Client: The target is a cystatin domain-containing protein from Flavobacterium, possibly just one domain of it: MSNQTLASLEPIVGGWSEFQKLTVEDLLVFNKALEGYVGVKYTPTKVAIQIVAGTNYRFRCTASVPPYDDAYESVVKIIKPLEGDPYVVKITRI

The starting nanobody, numbered sequentially along its chain, is: DVQLVESGGGLVQPGGSLRLSCAASESINGKNAMAWYRQGPGEQRELVAVIGIWDIIVYADSVKGRFTISRDNAKNMVYLLMSNLRPEDTAVYYCNRDGTPPWGQGTQVTVSS

Backbone model:
Amino acid sequence: MSNQTLASLEPIVGGWSEFQKLTVEDLLVFNKALEGYVGVKYTPTKVAIQIVAGTNYRFRCTASVPPYDDAYESVVKIIKPLEGDPYVVKITRI
Amino acid sequence: DVQLVESGGGLVQPGGSLRLSCAASESINGKNAMAWYRQGPGEQRELVAVIGIWDIIVYADSVKGRFTISRDNAKNMVYLLMSNLRPEDTAVYYCNRDGTPPWGQGTQVTVSS
């Protein structure tokens, strides 16, 4: 059940969206949640969301430690609660 | 407690360019993101560009390819270079950190057809 019709783009509550390009709003959430994270540059490339009371996020990222260009893939899981700031739940190297 | 002052707006012809500036009253070096919003007549404020940690940038589809966000953390400045302006870009432009109050006064951009 990965495809939606052109007539419906609304996320289903509790279901995960497909991985898609980031909106401007997604990048704001990502940056707020990673405030204070240092050392590793996480560059989000795609995001999937799950609508609950707030919003759960899975950011697919390339990860590197500047100035080195070696990169690996990670998924950064973030929760944006209905009230309060978004925060990182888990970072998983893949 | 951070004051944000937008400037650089004005009247411009379609196809023209403007460079908006945002001055912060205190250091923004510890913040991960800065953004530009705009609010057209009778419209809701909309997010147009975000610059985040490591200067990773995302644009709203409506301005992609025409607008360029940048910042100079040493000067506590954020910029929006607007090119190929259209009448629908007419709005008051605001800079902000997280989309939360307080908001500055904004700077008016008017693209006359």

Consultant: Every structure and effect described here comes from prediction rather than measurement.

Client: What does V50D/G52R/D98N do to the nanobody?

Consultant: Computed binding goes down sharply, and the variant has no reliable placement on the target. In the starting design, our baseline, V50 in CDR2 rests against the target's helical V24, L27 and L28, a greasy patch ill suited to aspartate. Arginine adds bulk where G52 skims the target's N31, and D98N in CDR3 removes the charge that pairs with the target's K32. Any of these could be responsible.

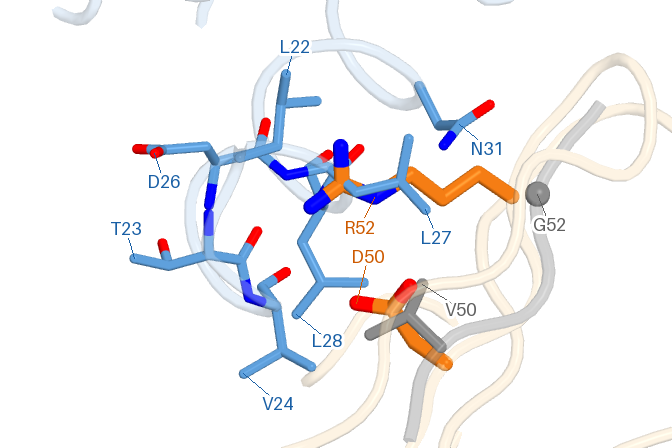
G52R and V50D, overlaid on the baseline pose near the target's V24, L27, L28 and N31, with old side chains gray, new ones orange and target residues blue. Here and below, any dashes link polar atoms that lie close in one sampled model; the text counts only contacts that most of the models share.

Client: How about G30S/N32D/T100D?

Consultant: The calculation strongly disfavors it and settles on no dependable pose. The binder's G30 in CDR1 and T100 in CDR3 have no consistent partner in the baseline, while its N32 only grazes the target's E35. Added negative charge or a stiffer CDR1 might matter, but the contacts don't identify a cause.

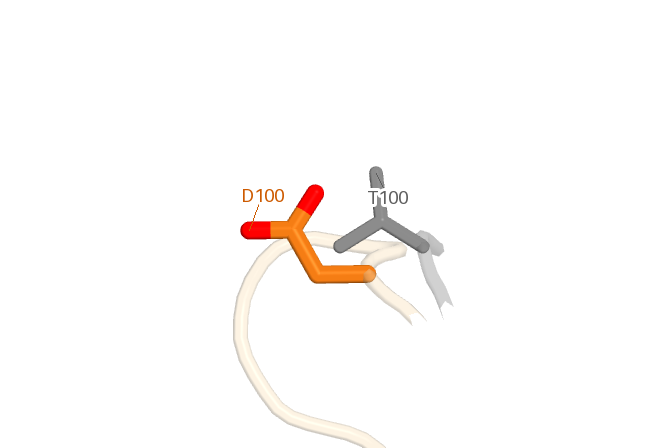
T100D overlaid on the baseline pose, with no target residue near enough to draw.

Client: And R97K alone?

Consultant: Computed binding is essentially unchanged, so the baseline stays. This CDR3 arginine just brushes the target's L28, and lysine keeps the charge without any persistent contact. That light touch seems dispensable.

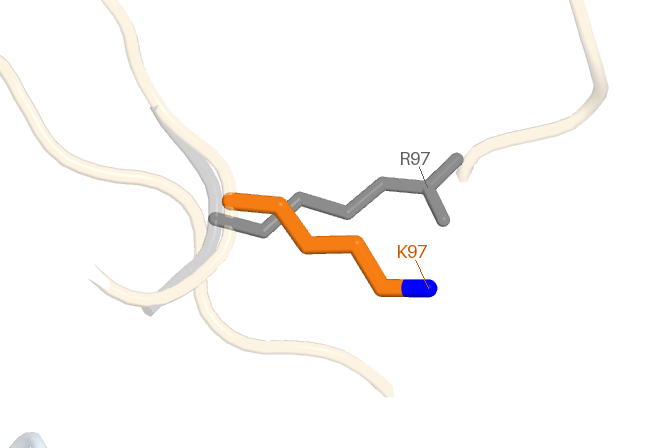
R97K, with no target residue close enough to show.

Client: What happens with Y59G?

Consultant: The modelled interface deteriorates. Tyrosine and glycine both make only marginal contact with the target's V24, so the contacts don't explain it. Perhaps the ring supports the end of CDR2, which glycine would leave more flexible.

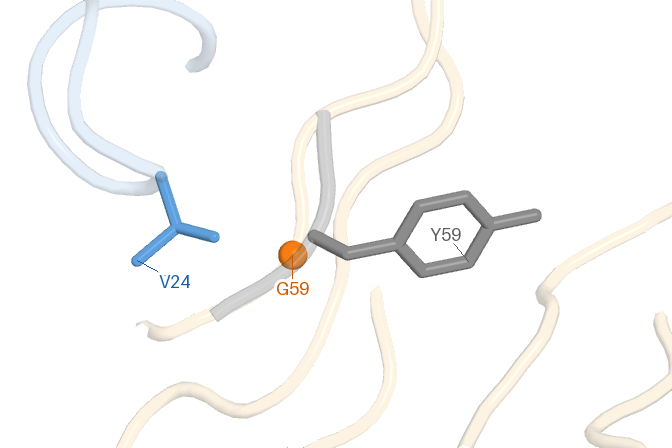
Y59G beside the target's V24.

Client: What about G30D/N32D/W54F?

Consultant: It is computed to be highly unfavorable, with no trustworthy binding arrangement. The baseline's W54 in CDR2 lies against the target's K41 and P66, and phenylalanine offers them a smaller ring. CDR1 also gains acidic side chains, with position 32 near the target's E35. These effects can't be separated.

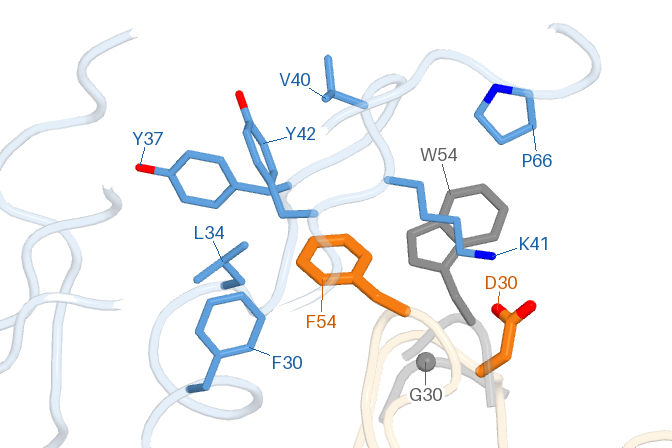
W54F and G30D overlaid on the baseline pose, with target residues including L34, Y37, K41 and P66.

Client: How does N32S/W54Q/I57N fare?

Consultant: Computed binding falls steeply, and the pose becomes uncertain. The binder's N32 and I57 only skim the target's E35 and L27, respectively, so the most substantial contact at stake is the tryptophan's with K41 and P66. A broad ring suits a lysine's hydrocarbon chain and a proline better than glutamine does, though no variant changes W54 alone.

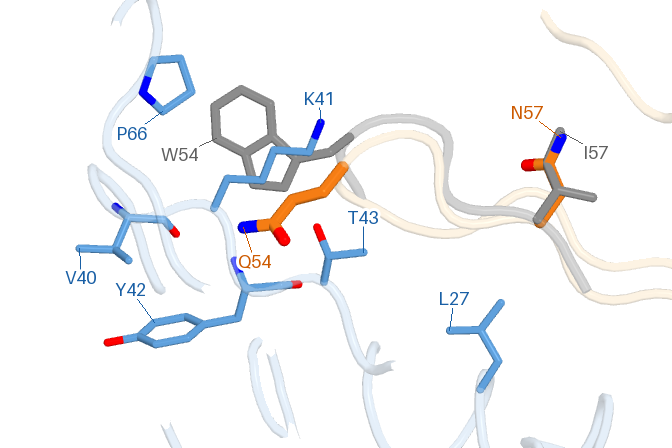
W54Q and I57N overlaid on the baseline pose, near the target's L27, K41, T43 and P66.

Client: What does I56F do?

Consultant: The calculation disfavors it. I56 in CDR2 sits against the target's L27 and T43, and phenylalanine keeps those partners while also reaching P44. The wider contact doesn't account for a loss, though a flat ring may fit here less comfortably than a branched side chain.

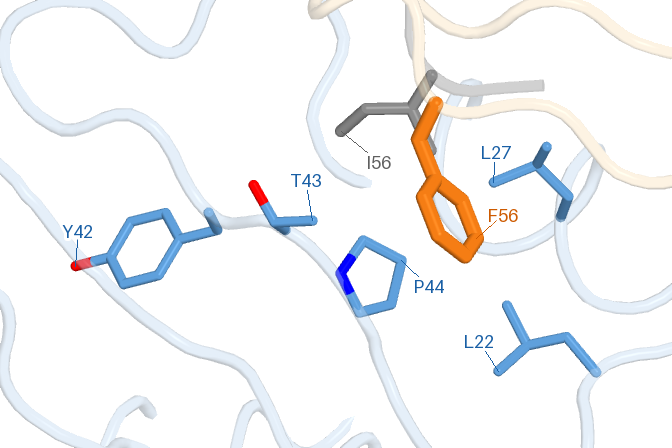
I56F among the target's L22, L27, Y42, T43 and P44.

Client: And N32L/V58S/R97H?

Consultant: Computed binding goes down. The binder's V58 in CDR2 covers the target's L22, T23, V24 and L27, whereas serine retains only V24 and L27. The new L32 leans on the target's E35, and H97 lightly touches its L28, K32 and E35. Elsewhere, the binder's I53 loses its backbone hydrogen bond to the target's N31, and its framework D61 loses a salt bridge to K21. A small polar residue on a hydrophobic patch is a plausible cause, but it isn't tested alone.

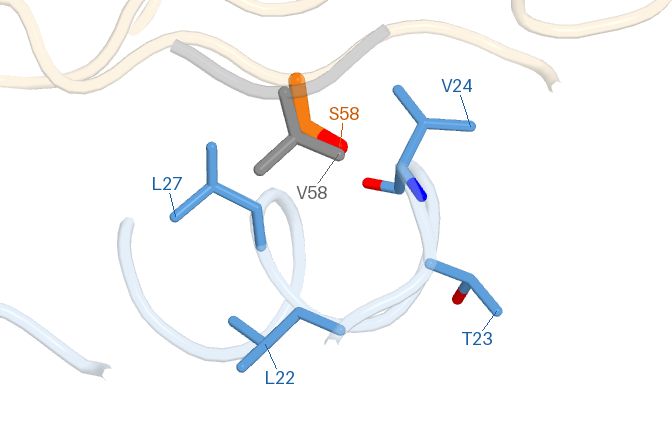
V58S facing the target's L22, T23, V24 and L27.

Client: What comes of N32D/I53M/I57K?

Consultant: The modelled interface improves, and this variant becomes the baseline. In CDR2, M53 keeps the backbone hydrogen bond that isoleucine makes to the target's N31, and adds packing against N31 and L34. The binder's K31 also gains a backbone hydrogen bond to that asparagine. K57, like isoleucine, hardly reaches the target's L27, while the binder's D32 puts a negative charge near the target's acidic E35. Methionine's long, flexible chain may supply the gain by lying along the helix, although the credit belongs to the combination. Evidently N32D is tolerated in this setting.

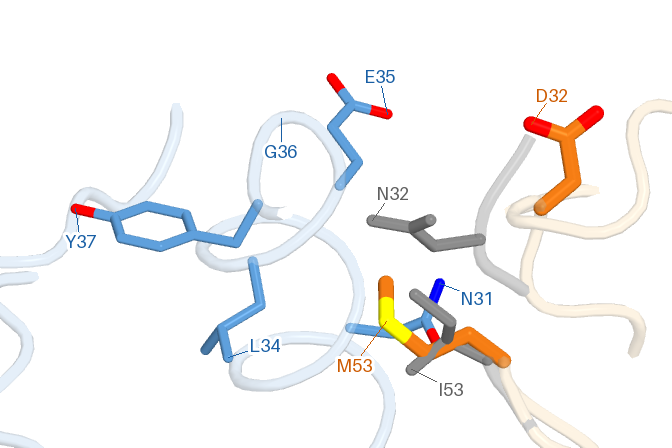
I53M and N32D near the target's N31, L34, E35, G36 and Y37.

Client: What does T100R do on that baseline?

Consultant: Computed binding goes up, and the substitution is carried forward. Threonine has no regular partner, but arginine reaches from CDR3 to form a salt bridge with D85 in a target loop. It also lies against the target's K32, despite their shared positive charge. The new ion pair and packing presumably outweigh that repulsion.

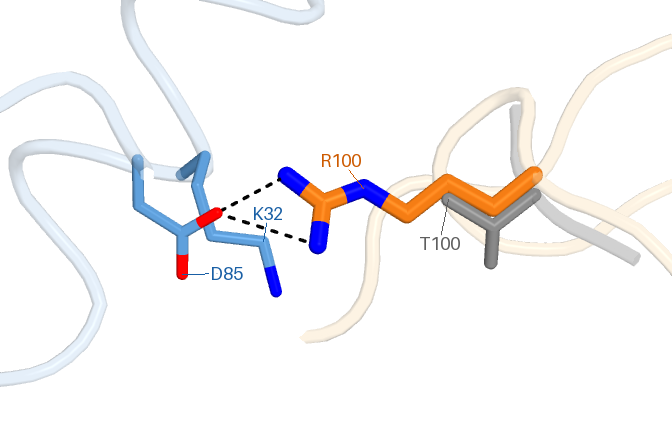
T100R with the target's K32 and D85.

Client: How about K31Q/D32N/R97K?

Consultant: This variant is favored by the calculation and becomes the baseline. The binder's Q31 preserves the backbone hydrogen bond to the target's N31 and adds hydrogen bonds to the backbone of G36 and Y37, in the loop after the helix. The binder's D32, which in the outgoing baseline just brushes the target's N31, reverts to asparagine and hydrogen-bonds to E35. Neutral amides can donate hydrogen bonds to both backbone carbonyls and glutamate, which probably suits this spot. Position 97 stays out of regular contact, and R97K made no real difference earlier, so the CDR1 pair is the likelier source of the gain.

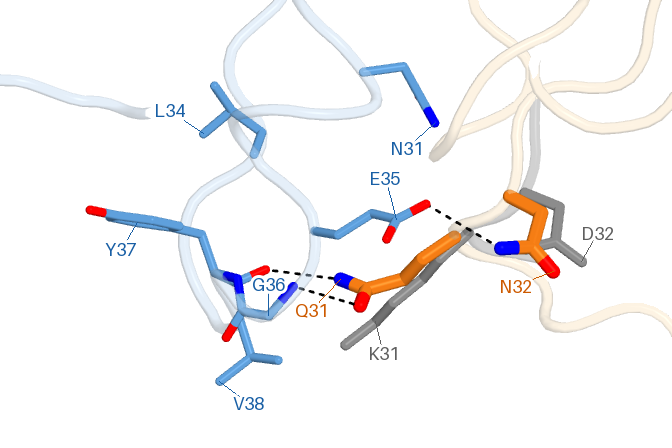
K31Q and D32N beside the target's N31, E35, G36 and Y37.

Client: And G52S?

Consultant: The modelled interface deteriorates severely. The binder's glycine only grazes the target's L27 and N31, while serine presses against both. The binder's W54 gains contact with the target's V40 and Y42 but loses P66. Its Q31 loses the hydrogen bond to Y37, and its D98 no longer nestles against the target's K32. I infer that even a small side chain here displaces its neighbors, which would also fit the earlier variant containing G52R.

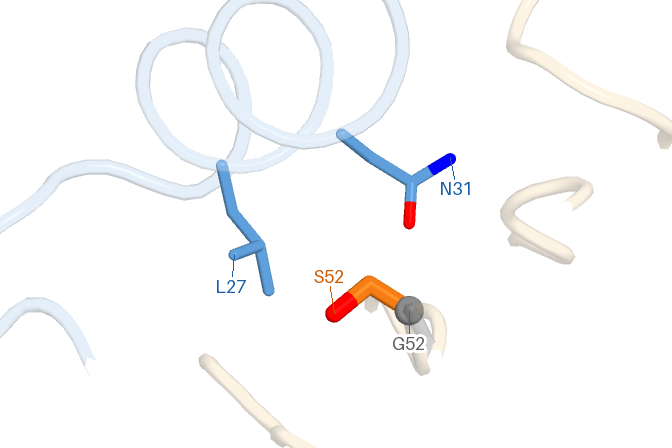
G52S next to the target's L27 and N31.

Client: What is the effect of G99W?

Consultant: It is computed to be unfavorable. Glycine in CDR3 scarcely meets the target's L28, whereas tryptophan lies against both L28 and K32. Meanwhile, the binder's D98 and R100 both lose their packing against that lysine. The ring seems to gain its contacts at its neighbors' expense, and the loop may also need glycine's flexibility.

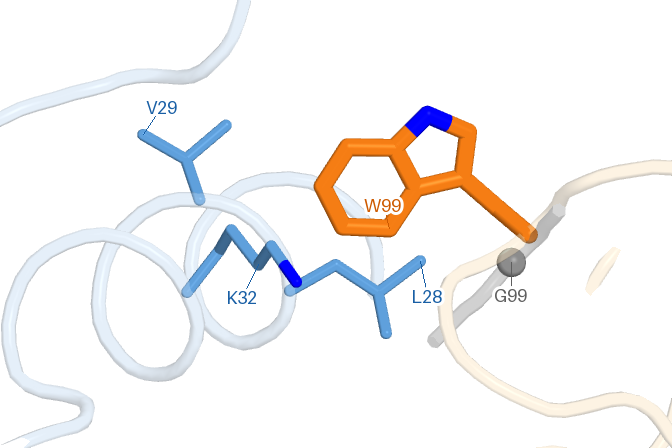
G99W with the target's L28, V29 and K32.

Client: What about A33L/V50Y/G99A?

Consultant: Computed binding drops a long way, leaving no credible pose. The baseline's A33 in CDR1 fits against the target's N31, V50 meets V24, L27 and L28, and G99 is at the edge of L28. Every substitution adds bulk facing the same helix, so crowding is a reasonable guess, without singling out any position.

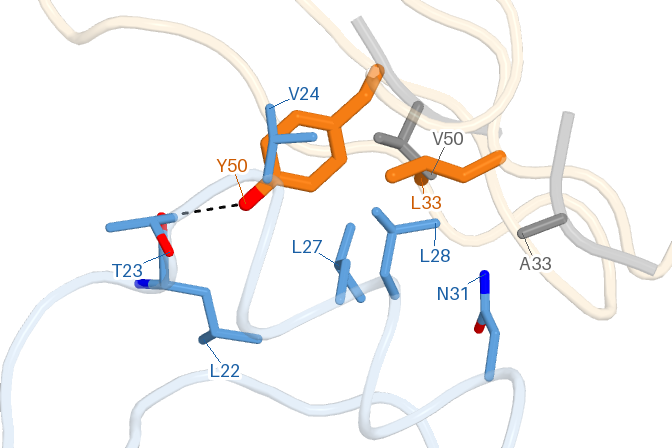
V50Y and A33L near the target's V24, L27, L28 and N31.

Client: How does D98Y fare?

Consultant: The calculation disfavors it heavily and cannot place the binder with confidence. The binder's aspartate rests against the target's K32 and forms a salt bridge with it, although the acidic E35 is also near. Tyrosine removes the charge and adds a large ring. The ion pair probably matters, since the variant containing the similarly sized but neutral N98 also loses its pose.

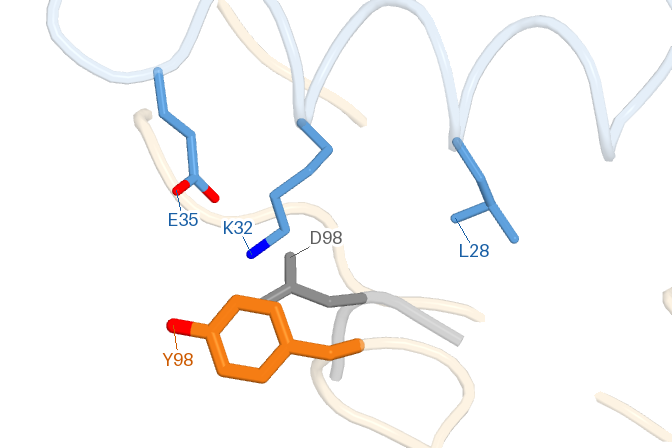
D98Y overlaid on the baseline pose, near the target's L28, K32 and E35.

Client: And I56F/Y59F/G99Y?

Consultant: Computed binding goes down markedly, and no pose is convincing. In this baseline, the binder's I56 contacts the target's L27, T43 and P44, while Y59 and G99 lightly touch V24 and L28, respectively. I56F and a ring at position 99 were each disfavored earlier, so their costs may add up. The effect of removing Y59's hydroxyl is unknown.

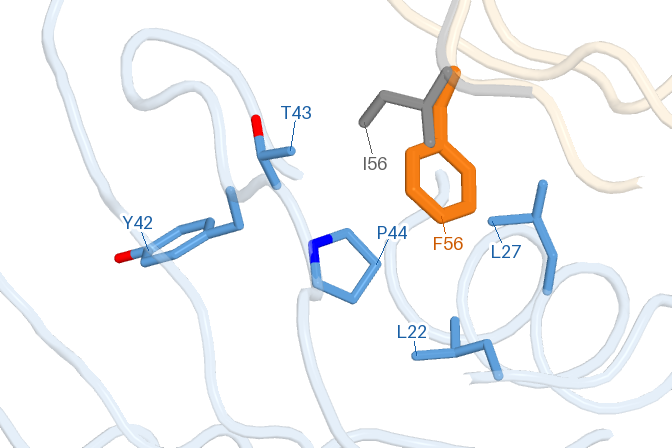
I56F overlaid on the baseline pose, among the target's L22, L27, Y42, T43 and P44.

Client: Which design is best overall?

Consultant: The baseline reached with K31Q/D32N/R97K. Relative to the start it carries K31Q/I53M/I57K/R97K/T100R, with position 32 back to asparagine. Its computed binding is far better than the starting design's, and its interface is predicted with confidence.

Its sequence is: DVQLVESGGGLVQPGGSLRLSCAASESINGQNAMAWYRQGPGEQRELVAVIGMWDIKVYADSVKGRFTISRDNAKNMVYLLMSNLRPEDTAVYYCNKDGRPPWGQGTQVTVSS

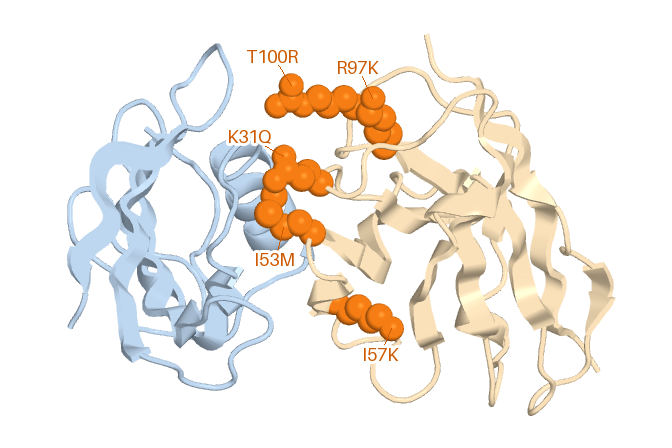
The whole final complex, with the target pale blue, the binder pale orange and side chains that differ from the start as orange spheres.

Client: What does this target want from a binder?

Consultant: The predictions favor hydrophobic cover around the target's V24, L27 and L28, supplied by the binder's framework L47 and its V50, I56 and V58. Further along the helix, they favor a small A33 against the target's N31 and a flexible M53 against N31 and L34. The binder's W54 provides a broad ring for K41 and P66.

Around that core, the favored design places neutral amides at binder positions 31 and 32, hydrogen-bonding to the target's G36 and Y37 backbone and to E35. Its charges pair up too: the binder's D61 with the target's K21, D98 with K32, and R100 with D85. Several of these preferences rest on combined substitutions or on modelled contacts alone.

The predictions argue against replacing the binder's G52 or G99, putting a ring at 56 or 98, or stripping Y59 to glycine. Less certainly, they discourage polar residues at 50 and 58, a smaller residue at 54, and extra bulk at 33 and 50. Added contact is not enough in itself: G52S, I56F and G99W each touch more of the target, yet each lowers computed binding.